# Substitutions in a minibinder against a Streptomyces winged helix-turn-helix domain-containing protein

The target was a winged helix-turn-helix domain-containing protein from Streptomyces.

Target sequence: MAEDQEWRPDPASRIYVYVQIAEHISDQIRAGSLPVGARLASEPDLAAHYGVGINTLRRAIRELRERGIADTVPAKGTYVIAMPESSTGE

Starting binder sequence: HNMSEEERRERRRRKEGLRALILYFLEILREYWEMAKRAGGEERRELMRKIREIQRIIRKILRQLAQ

This is the structural model for those sequences.
Amino acid sequence: MAEDQEWRPDPASRIYVYVQIAEHISDQIRAGSLPVGARLASEPDLAAHYGVGINTLRRAIRELRERGIADTVPAKGTYVIAMPESSTGE
Amino acid sequence: HNMSEEERRERRRRKEGLRALILYFLEILREYWEMAKRAGGEERRELMRKIREIQRIIRKILRQLAQ
């Protein structure tokens, strides 16, 4: 049987991997599968999920924080605190 | 603007989620404040940094609720 297919970032893309991950998470929030107010999976679990190193995943989380979409409570986790702006292109 | 009933429900759910999150963060603040009262030196400074960070996040959420 084929493995379950999951979205993975494309390292050959012109878009940085951490940006791709941040946008994928934002798409989940827009779709409602990751609701506003929810806690994200741990950084190690997310890194394993996307098949990236922990530093790349941490950079993706920092991108979400910089956009105001998520924020991190030390020792407690990262939480969705706003709906991402509409994806109107780039 | 004319919002559909489904859009109003979704907005209510988002605000309810944010309010619940504020209550959760306020409880964490109470916990950290109690620990900080008993701590000294580096541990107290670290707890105060965490308190300030949570307060900053609460302010962001309050701004979202005001929209």
């Amino acid at each position: 049987m084929a493995e379950d297919q999951e979205w993975r970032p494309d390292p050959a893309s012109r878009i940085y991997v951490y940006v791709q991950i941040a946008e994928h998470i934002s798409d989940q929030i827009r779709a409602g599968s990751l609701p506003v107010g929810a806690r994200l999976a741990s950084e190690p679990d997310l890194a394993a999920h996307y098949g990236v190193g922990i530093n790349t995943l941490r950079r993706a989380i920092r991108e979400l924080r910089e956009r105001g979409i998520a924020d991190t409570v030390p020792a407690k986790g990262t939480y969705v605190i706003a709906m991402p702006e509409s994806s109107t292109g780039e | 603007h004319n919002m559909s009933e489904e859009e109003r429900r979704e907005r209510r759910r988002r605000k309810e989620g944010l309010r619940a999150l504020i209550l959760y963060f306020l409880e964490i603040l109470r916990e950290y404040w109690e620990m900080a009262k008993r701590a000294g030196g580096e541990e107290r400074r670290e707890l105060m940094r965490k308190i300030r960070e949570i307060q900053r996040i609460i302010r962001k959420i309050l701004r979202q609720l005001a929209q």

All structures and effects on binding described here were computed, and none has been tested by experiment.

## Step 1: p.Leu21Ser

The p.Leu21Ser substitution was predicted to make binding much weaker than in the starting design, which served as the first parent. Leu21, in the binder's first helix, had rested against Tyr79 on a target strand. The serine variant could not be placed reliably on the target, so its contacts were unknown. A small, polar side chain was probably a poor replacement for leucine beside an aromatic ring.

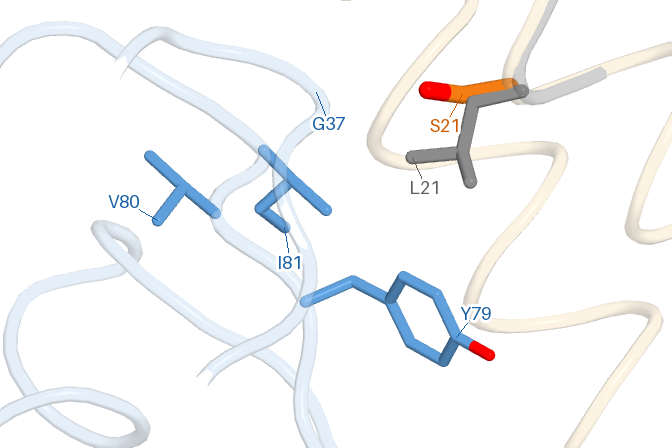
Close-up of p.Leu21Ser laid onto the parent's pose, with the old side chain in gray, the new one in orange and target residues Gly37, Tyr79, Val80 and Ile81 in blue. Only one of the repeated predictions is pictured each time, with dashes for its possible hydrogen bonds; the description keeps to bonds found in a majority of the models.

## Step 2: p.Ile54Met

Predicted affinity following p.Ile54Met was about the same as the parent's. Ile54, in the binder's second helix, lay against Val73 on a target strand, and methionine did likewise. One nonpolar side chain apparently stood in for the other in this background. The substitution was not kept.

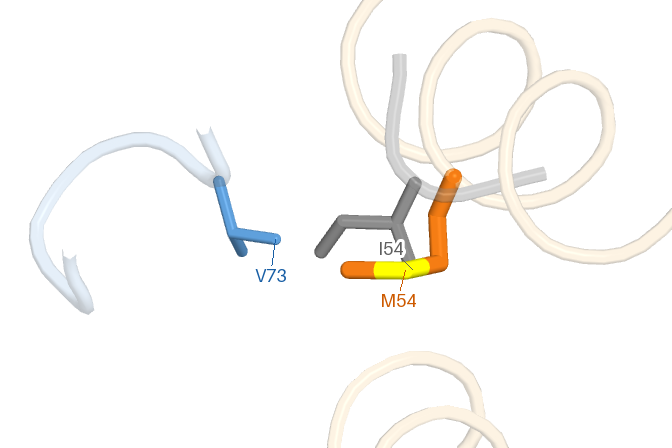
Close-up of p.Ile54Met with target Val73.

## Step 3: p.Ile57Leu

The p.Ile57Leu variant's engagement with the target likely faded, according to the modeling. Ile57, in the binder's second helix, had leaned on target Asp71, while the leucine variant had no dependable docked arrangement. The two side chains are the same size but branch at different carbons, which suggested that shape mattered here. The parent was retained.

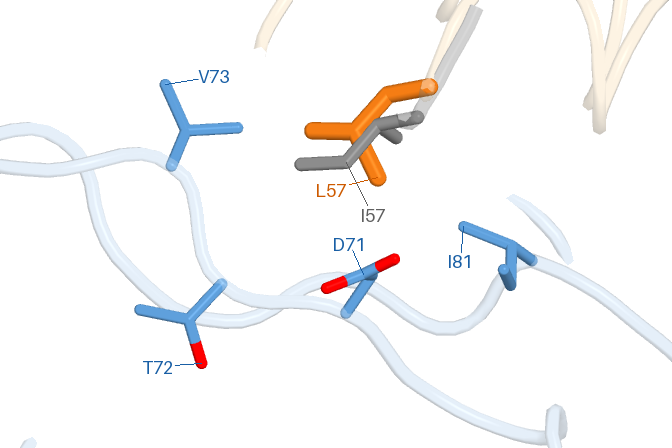
Close-up of p.Ile57Leu with target Asp71, Thr72, Val73 and Ile81.

## Step 4: p.Glu31Ser

The p.Glu31Ser substitution made no appreciable difference to predicted binding. Glu31, in the binder's first helix, had only grazed target Lys76, and serine made no consistent contact. Despite their opposite charges, the glutamate and lysine seemed to gain little from so marginal an encounter. The parent stayed unchanged.

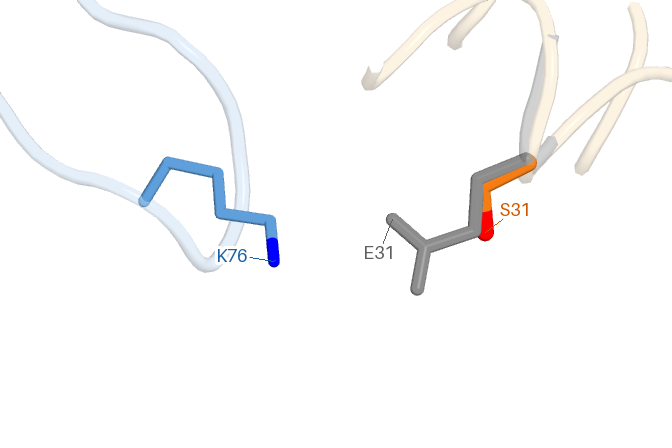
Close-up of p.Glu31Ser with target Lys76.

## Step 5: p.Leu21Met/p.Tyr24Phe

Relative to the parent, computed affinity decreased sharply following p.Leu21Met/p.Tyr24Phe. Both original binder residues had touched target Tyr79 from neighboring turns of the first helix, and the variant's position on the target was too uncertain to assign contacts. Methionine changed the shape of one side chain, and phenylalanine removed the hydroxyl of the other. Either or both could have been responsible, and neither was kept.

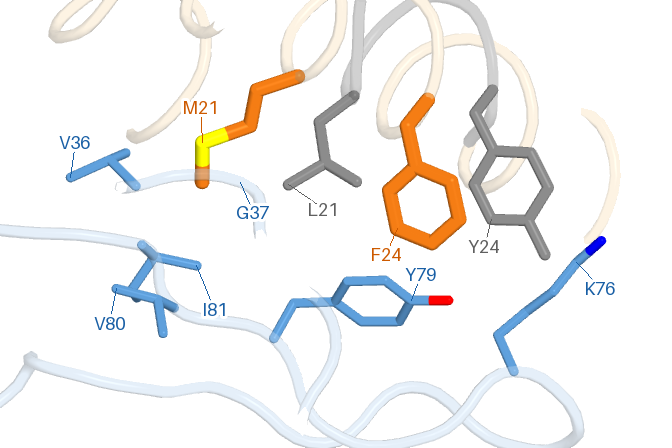
Close-up of p.Leu21Met/p.Tyr24Phe with target residues including Val36, Lys76, Tyr79 and Ile81.

## Step 6: p.Lys60Tyr

The p.Lys60Tyr variant's modeled engagement with the target fell steeply. Lys60, in the binder's second helix, had formed a salt bridge with target Asp71 while also lying against target Ile81. Lysine suits such a site because its charged tip sits on a flexible hydrocarbon stem. No reliable complex emerged with tyrosine, whose rigid, neutral ring presumably could not fill both roles. Lysine was retained.

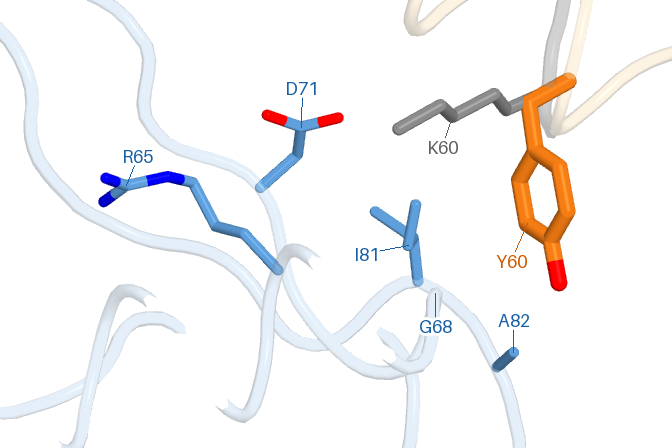
Close-up of p.Lys60Tyr laid onto the parent's pose, with target residues including Arg65, Asp71 and Ile81.

## Step 7: p.Phe25Leu

The p.Phe25Leu substitution was predicted to make binding much stronger. Phe25, in the binder's first helix, had touched target Val73 and Tyr79, whereas leucine touched only Val73. The contacts alone therefore did not explain the gain. One possibility was that the phenyl ring had been too bulky for the helix to settle well against the target's strands. This variant became the parent.

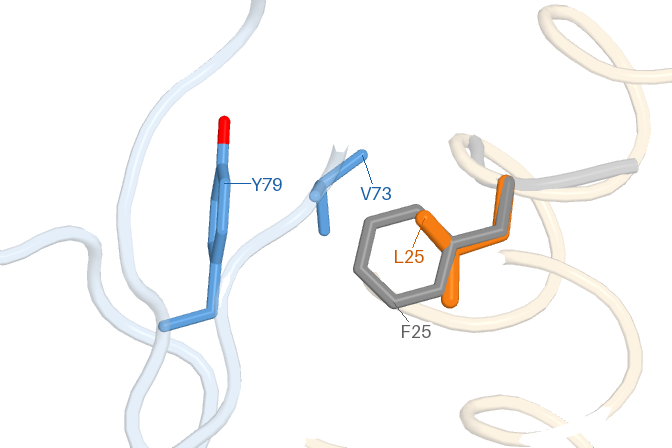
Close-up of p.Phe25Leu with target Val73 and Tyr79.

## Step 8: p.Ile57Met

Predicted affinity decreased following p.Ile57Met, with the new parent as reference. Binder Ile57 now contacted target Asp71 and Val73, and methionine preserved these contacts while also reaching target Tyr79. Binder Glu53 also no longer sat near the like-charged Asp71. Neither change accounted for the loss. Together with the leucine result, it suggested that this position preferred the compact, beta-branched shape of isoleucine, which was retained.

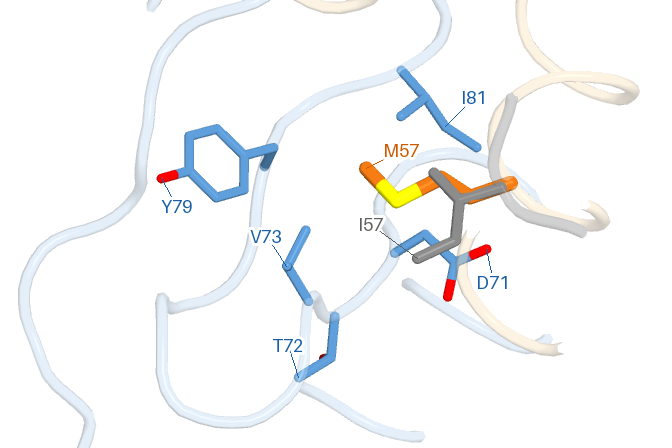
Close-up of p.Ile57Met with target residues including Asp71, Val73 and Tyr79.

## Step 9: p.Leu18Val/p.Arg56Leu

In the model, the p.Leu18Val/p.Arg56Leu variant's engagement with the target likely weakened. Leu18, in the binder's first helix, had covered the target's loop residues Val36 and Ile81, and Arg56, in the second helix, had formed a salt bridge with target Asp71. The variant docked differently, with neither new side chain in lasting contact. Shorter reach at position 18 and lost charge at position 56 were both plausible causes, but could not be separated. The pair was dropped.

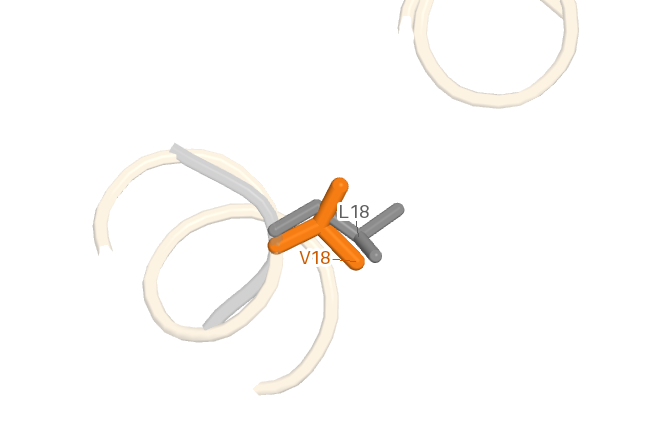
Close-up of p.Leu18Val with the old binder laid onto the new pose, where no target residue is near enough to be drawn.

## Step 10: p.Gln64Asn

The p.Gln64Asn substitution made predicted binding stronger. Near the end of the binder's second helix, Gln64 had rested on Ala82 in a target loop. Asparagine instead formed a hydrogen bond to the backbone of target Ile81. Being one methylene shorter, it probably held its amide at a better distance for that bond. The variant became the parent, carrying Leu25 and Asn64.

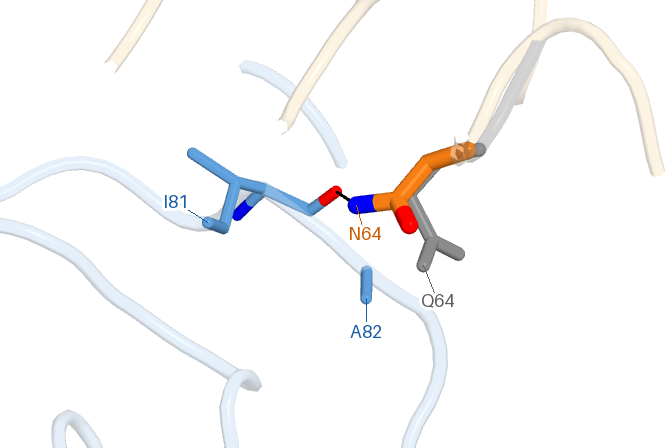
Close-up of p.Gln64Asn with target Ile81 and Ala82.

## Step 11: p.Leu21Phe

Against this parent, computed affinity dropped greatly following p.Leu21Phe. Binder Leu21 had contacted target Gly37 and Tyr79, and phenylalanine kept only the Tyr79 contact. Elsewhere, binder Tyr32 gained a hydrogen bond to the backbone of target Pro74, and binder Ile54 came against the same proline, but these did not compensate. The broad, flat ring probably fitted the space between Gly37 and Tyr79 poorly. Leucine was retained.

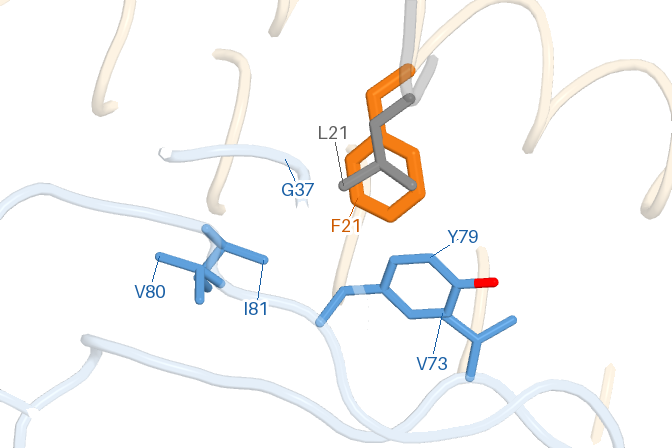
Close-up of p.Leu21Phe with target residues including Gly37, Tyr79 and Ile81.

## Step 12: p.Leu21Ala

The p.Leu21Ala variant's engagement with the target was expected to fade markedly. Leucine's contacts with target Gly37 and Tyr79 gave way to a complex that could not be modeled with confidence. Alanine is nonpolar and favors helices, but its methyl group was presumably too small for the site. With both smaller and larger replacements faring badly, the position appeared to need a close match in size and shape. The parent stood.

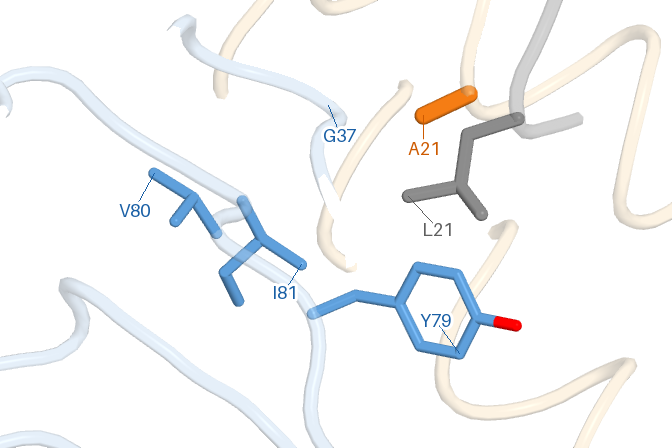
Close-up of p.Leu21Ala with target Gly37, Tyr79, Val80 and Ile81.

## Step 13: p.Glu53Arg

The p.Glu53Arg substitution was predicted to make binding weaker. Glu53, in the binder's second helix, had touched target Pro74 while sitting near the negatively charged target Asp71. Arginine kept the proline contact and removed the like-charge pairing, but formed no salt bridge with Asp71, and binder Arg56 lost its own. A new positive charge one helical turn away may have pushed Arg56 out of place. The substitution was not carried forward.

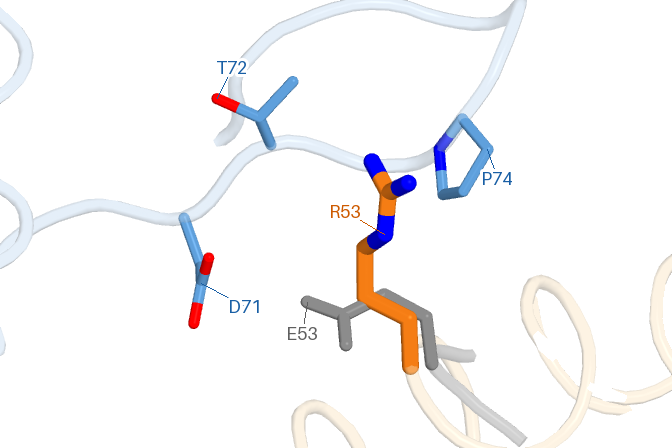
Close-up of p.Glu53Arg with target Asp71, Thr72 and Pro74.

## Step 14: p.Ile54Met

Predicted affinity decreased following p.Ile54Met in the parent carrying Leu25 and Asn64. Methionine again preserved the contact with target Val73, and binder Tyr32 gained a hydrogen bond to the target's Pro74 backbone, so the contacts did not explain the decline. Because the same substitution had been neutral in step 2, its effect seemed to depend on the background, perhaps because binder Leu25 now shared the Val73 surface. Isoleucine was retained.

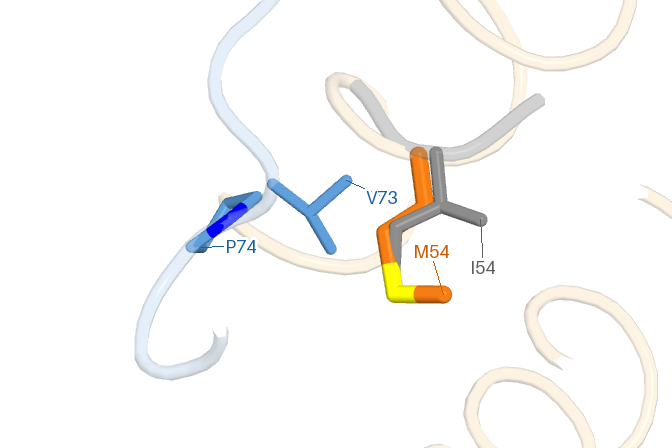
Close-up of p.Ile54Met with target Val73 and Pro74.

## Step 15: p.Ile54Gly

The p.Ile54Gly variant's modeled engagement with the target was greatly reduced. The contact between binder Ile54 and target Val73 disappeared, and glycine made no stable contact in its place. Removing the side chain probably left a gap over the valine and may also have loosened the helix. This was more costly than methionine had been in either background, and the parent was kept.

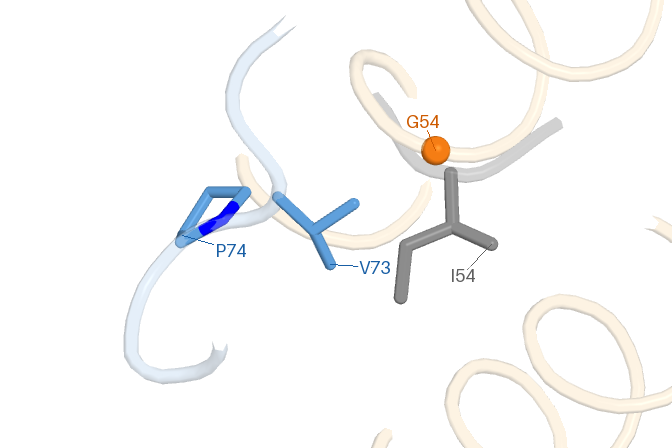
Close-up of p.Ile54Gly with target Val73 and Pro74.

## Step 16: p.Gly17Trp/p.Leu21Thr

The p.Gly17Trp/p.Leu21Thr pair made computed binding far weaker. In the binder's first helix, Gly17 had just brushed target Val36 and Gly37, while Leu21 had lain against target Gly37 and Tyr79. The variant found no trustworthy placement. Tryptophan may have crowded the target loop, although the earlier results at position 21 suggested that losing leucine could have been enough by itself. Neither substitution was kept.

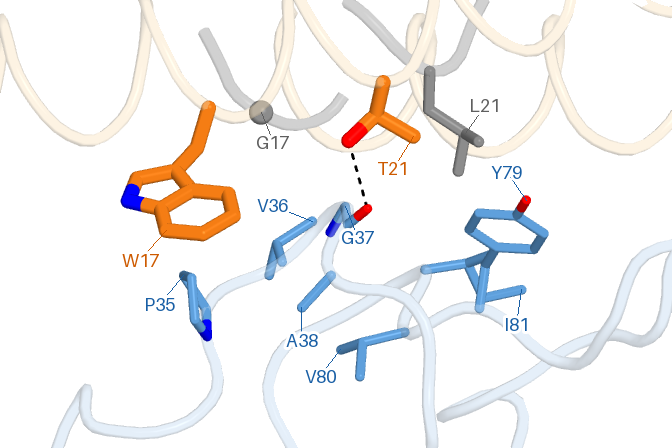
Close-up of p.Gly17Trp/p.Leu21Thr with target residues including Val36, Gly37, Tyr79 and Ile81.

## Step 17: p.Leu18Met/p.Ile54Leu

Relative to the parent, predicted affinity decreased following p.Leu18Met/p.Ile54Leu. Binder Leu18 had contacted target Val36 and Ile81, and binder Ile54 had contacted target Val73. The binder shifted to a different pose in which neither replacement consistently met the target. Both substitutions preserved nonpolar character, so altered shape at one or both sites was the likelier cause. The parent was retained.

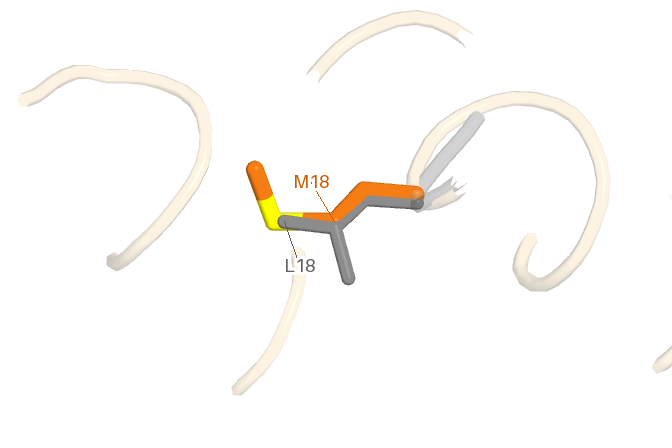
Close-up of p.Leu18Met with the old binder laid onto the new pose, where no target residue lies close enough to be shown.

## Step 18: p.Lys50Met/p.Ile61Val

The p.Lys50Met/p.Ile61Val variant's engagement with the target likely intensified, by the computed estimate. Both positions lay in the binder's second helix and kept their partners, target Pro74 for Met50 and target Ile81 for Val61. Binder Tyr32 gained a hydrogen bond to the Pro74 backbone and a contact with target Lys76, and binder Ile54 reached Pro74.

Uncharged methionine may have suited the proline ring better than lysine, or the smaller valine may have let the helix settle closer, but neither was tried alone. The Tyr32 hydrogen bond had also appeared in variants that fared worse, so it was not a sufficient explanation. Both substitutions were carried into the parent.

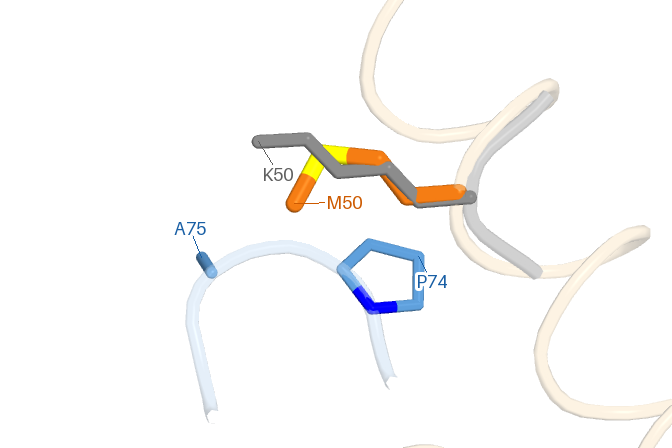
Close-up of p.Lys50Met with target Pro74 and Ala75.

## Step 19: p.Glu53Asp

The p.Glu53Asp substitution left predicted binding essentially unchanged. Like the binder's original glutamate, aspartate touched target Pro74, but the shorter side chain no longer lay close to target Asp71. As with arginine, removing the like-charge pairing brought no gain, which suggested that it had cost little. Glutamate was retained.

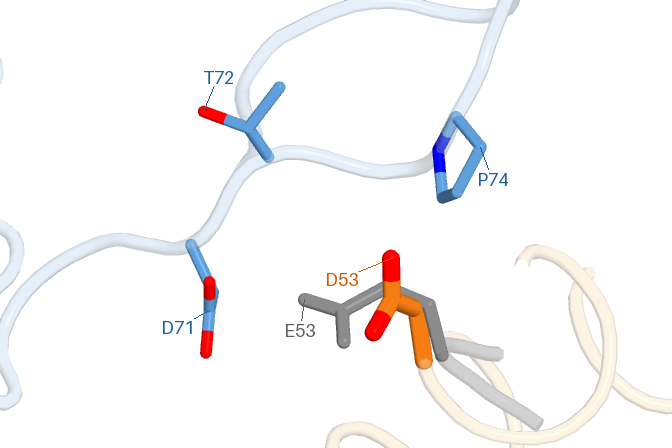
Close-up of p.Glu53Asp with target Asp71, Thr72 and Pro74.

## The resulting design

The best design was the one from step 18, carrying p.Phe25Leu/p.Lys50Met/p.Ile61Val/p.Gln64Asn. It was predicted to bind far more strongly than the starting design, and its interface was modeled with confidence.

Final binder sequence: HNMSEEERRERRRRKEGLRALILYLLEILREYWEMAKRAGGEERRELMRMIREIQRIIRKVLRNLAQ

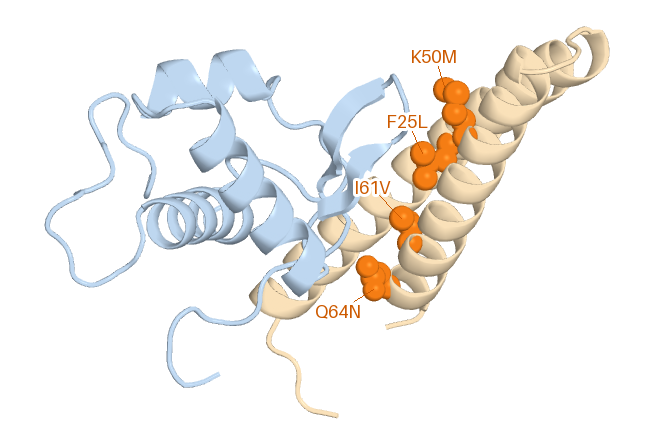
The whole final complex, with the target in pale blue, the binder in pale orange and the side chains that differ from the start as orange spheres.

## What the predictions favored against this target

The predictions favored closely fitted, medium-sized nonpolar side chains over the target's strands and adjoining loops. On the binder's first helix, Leu21 against target Gly37 and Tyr79 appeared especially demanding, since every variant that replaced it fared much worse. Leucine was strongly preferred to phenylalanine at position 25, against target Val73. Binder Leu18 covered target Val36 and Ile81, though it was only ever changed alongside another residue. Binder Arg14 on target Val36, Tyr24 hydrogen-bonded to target Tyr79, Ile28 on target Lys76 and Tyr32 hydrogen-bonded to the target's Pro74 backbone completed this face, without being tested individually.

On the second helix, the models favored beta-branched isoleucines at positions 54 and 57 around target Val73, with Met50 on target Pro74 and Val61 on target Ile81 supported as a pair. The preferred polar arrangement placed binder Arg56 and Lys60 in salt bridges with target Asp71, and the short amide of binder Asn64 against the target's Ile81 backbone. Either acidic residue was tolerated at position 53, and Glu31 appeared dispensable.

The predictions argued against aromatic rings at binder positions 21, 25 and 60, very small residues at 21 and 54, leucine or methionine at 57, and arginine at 53. Extra contacts and the removal of a nearby like charge did not reliably help. The favored designs matched side-chain shape to the surface from target Val73 to Ile81 while preserving the salt bridges to target Asp71.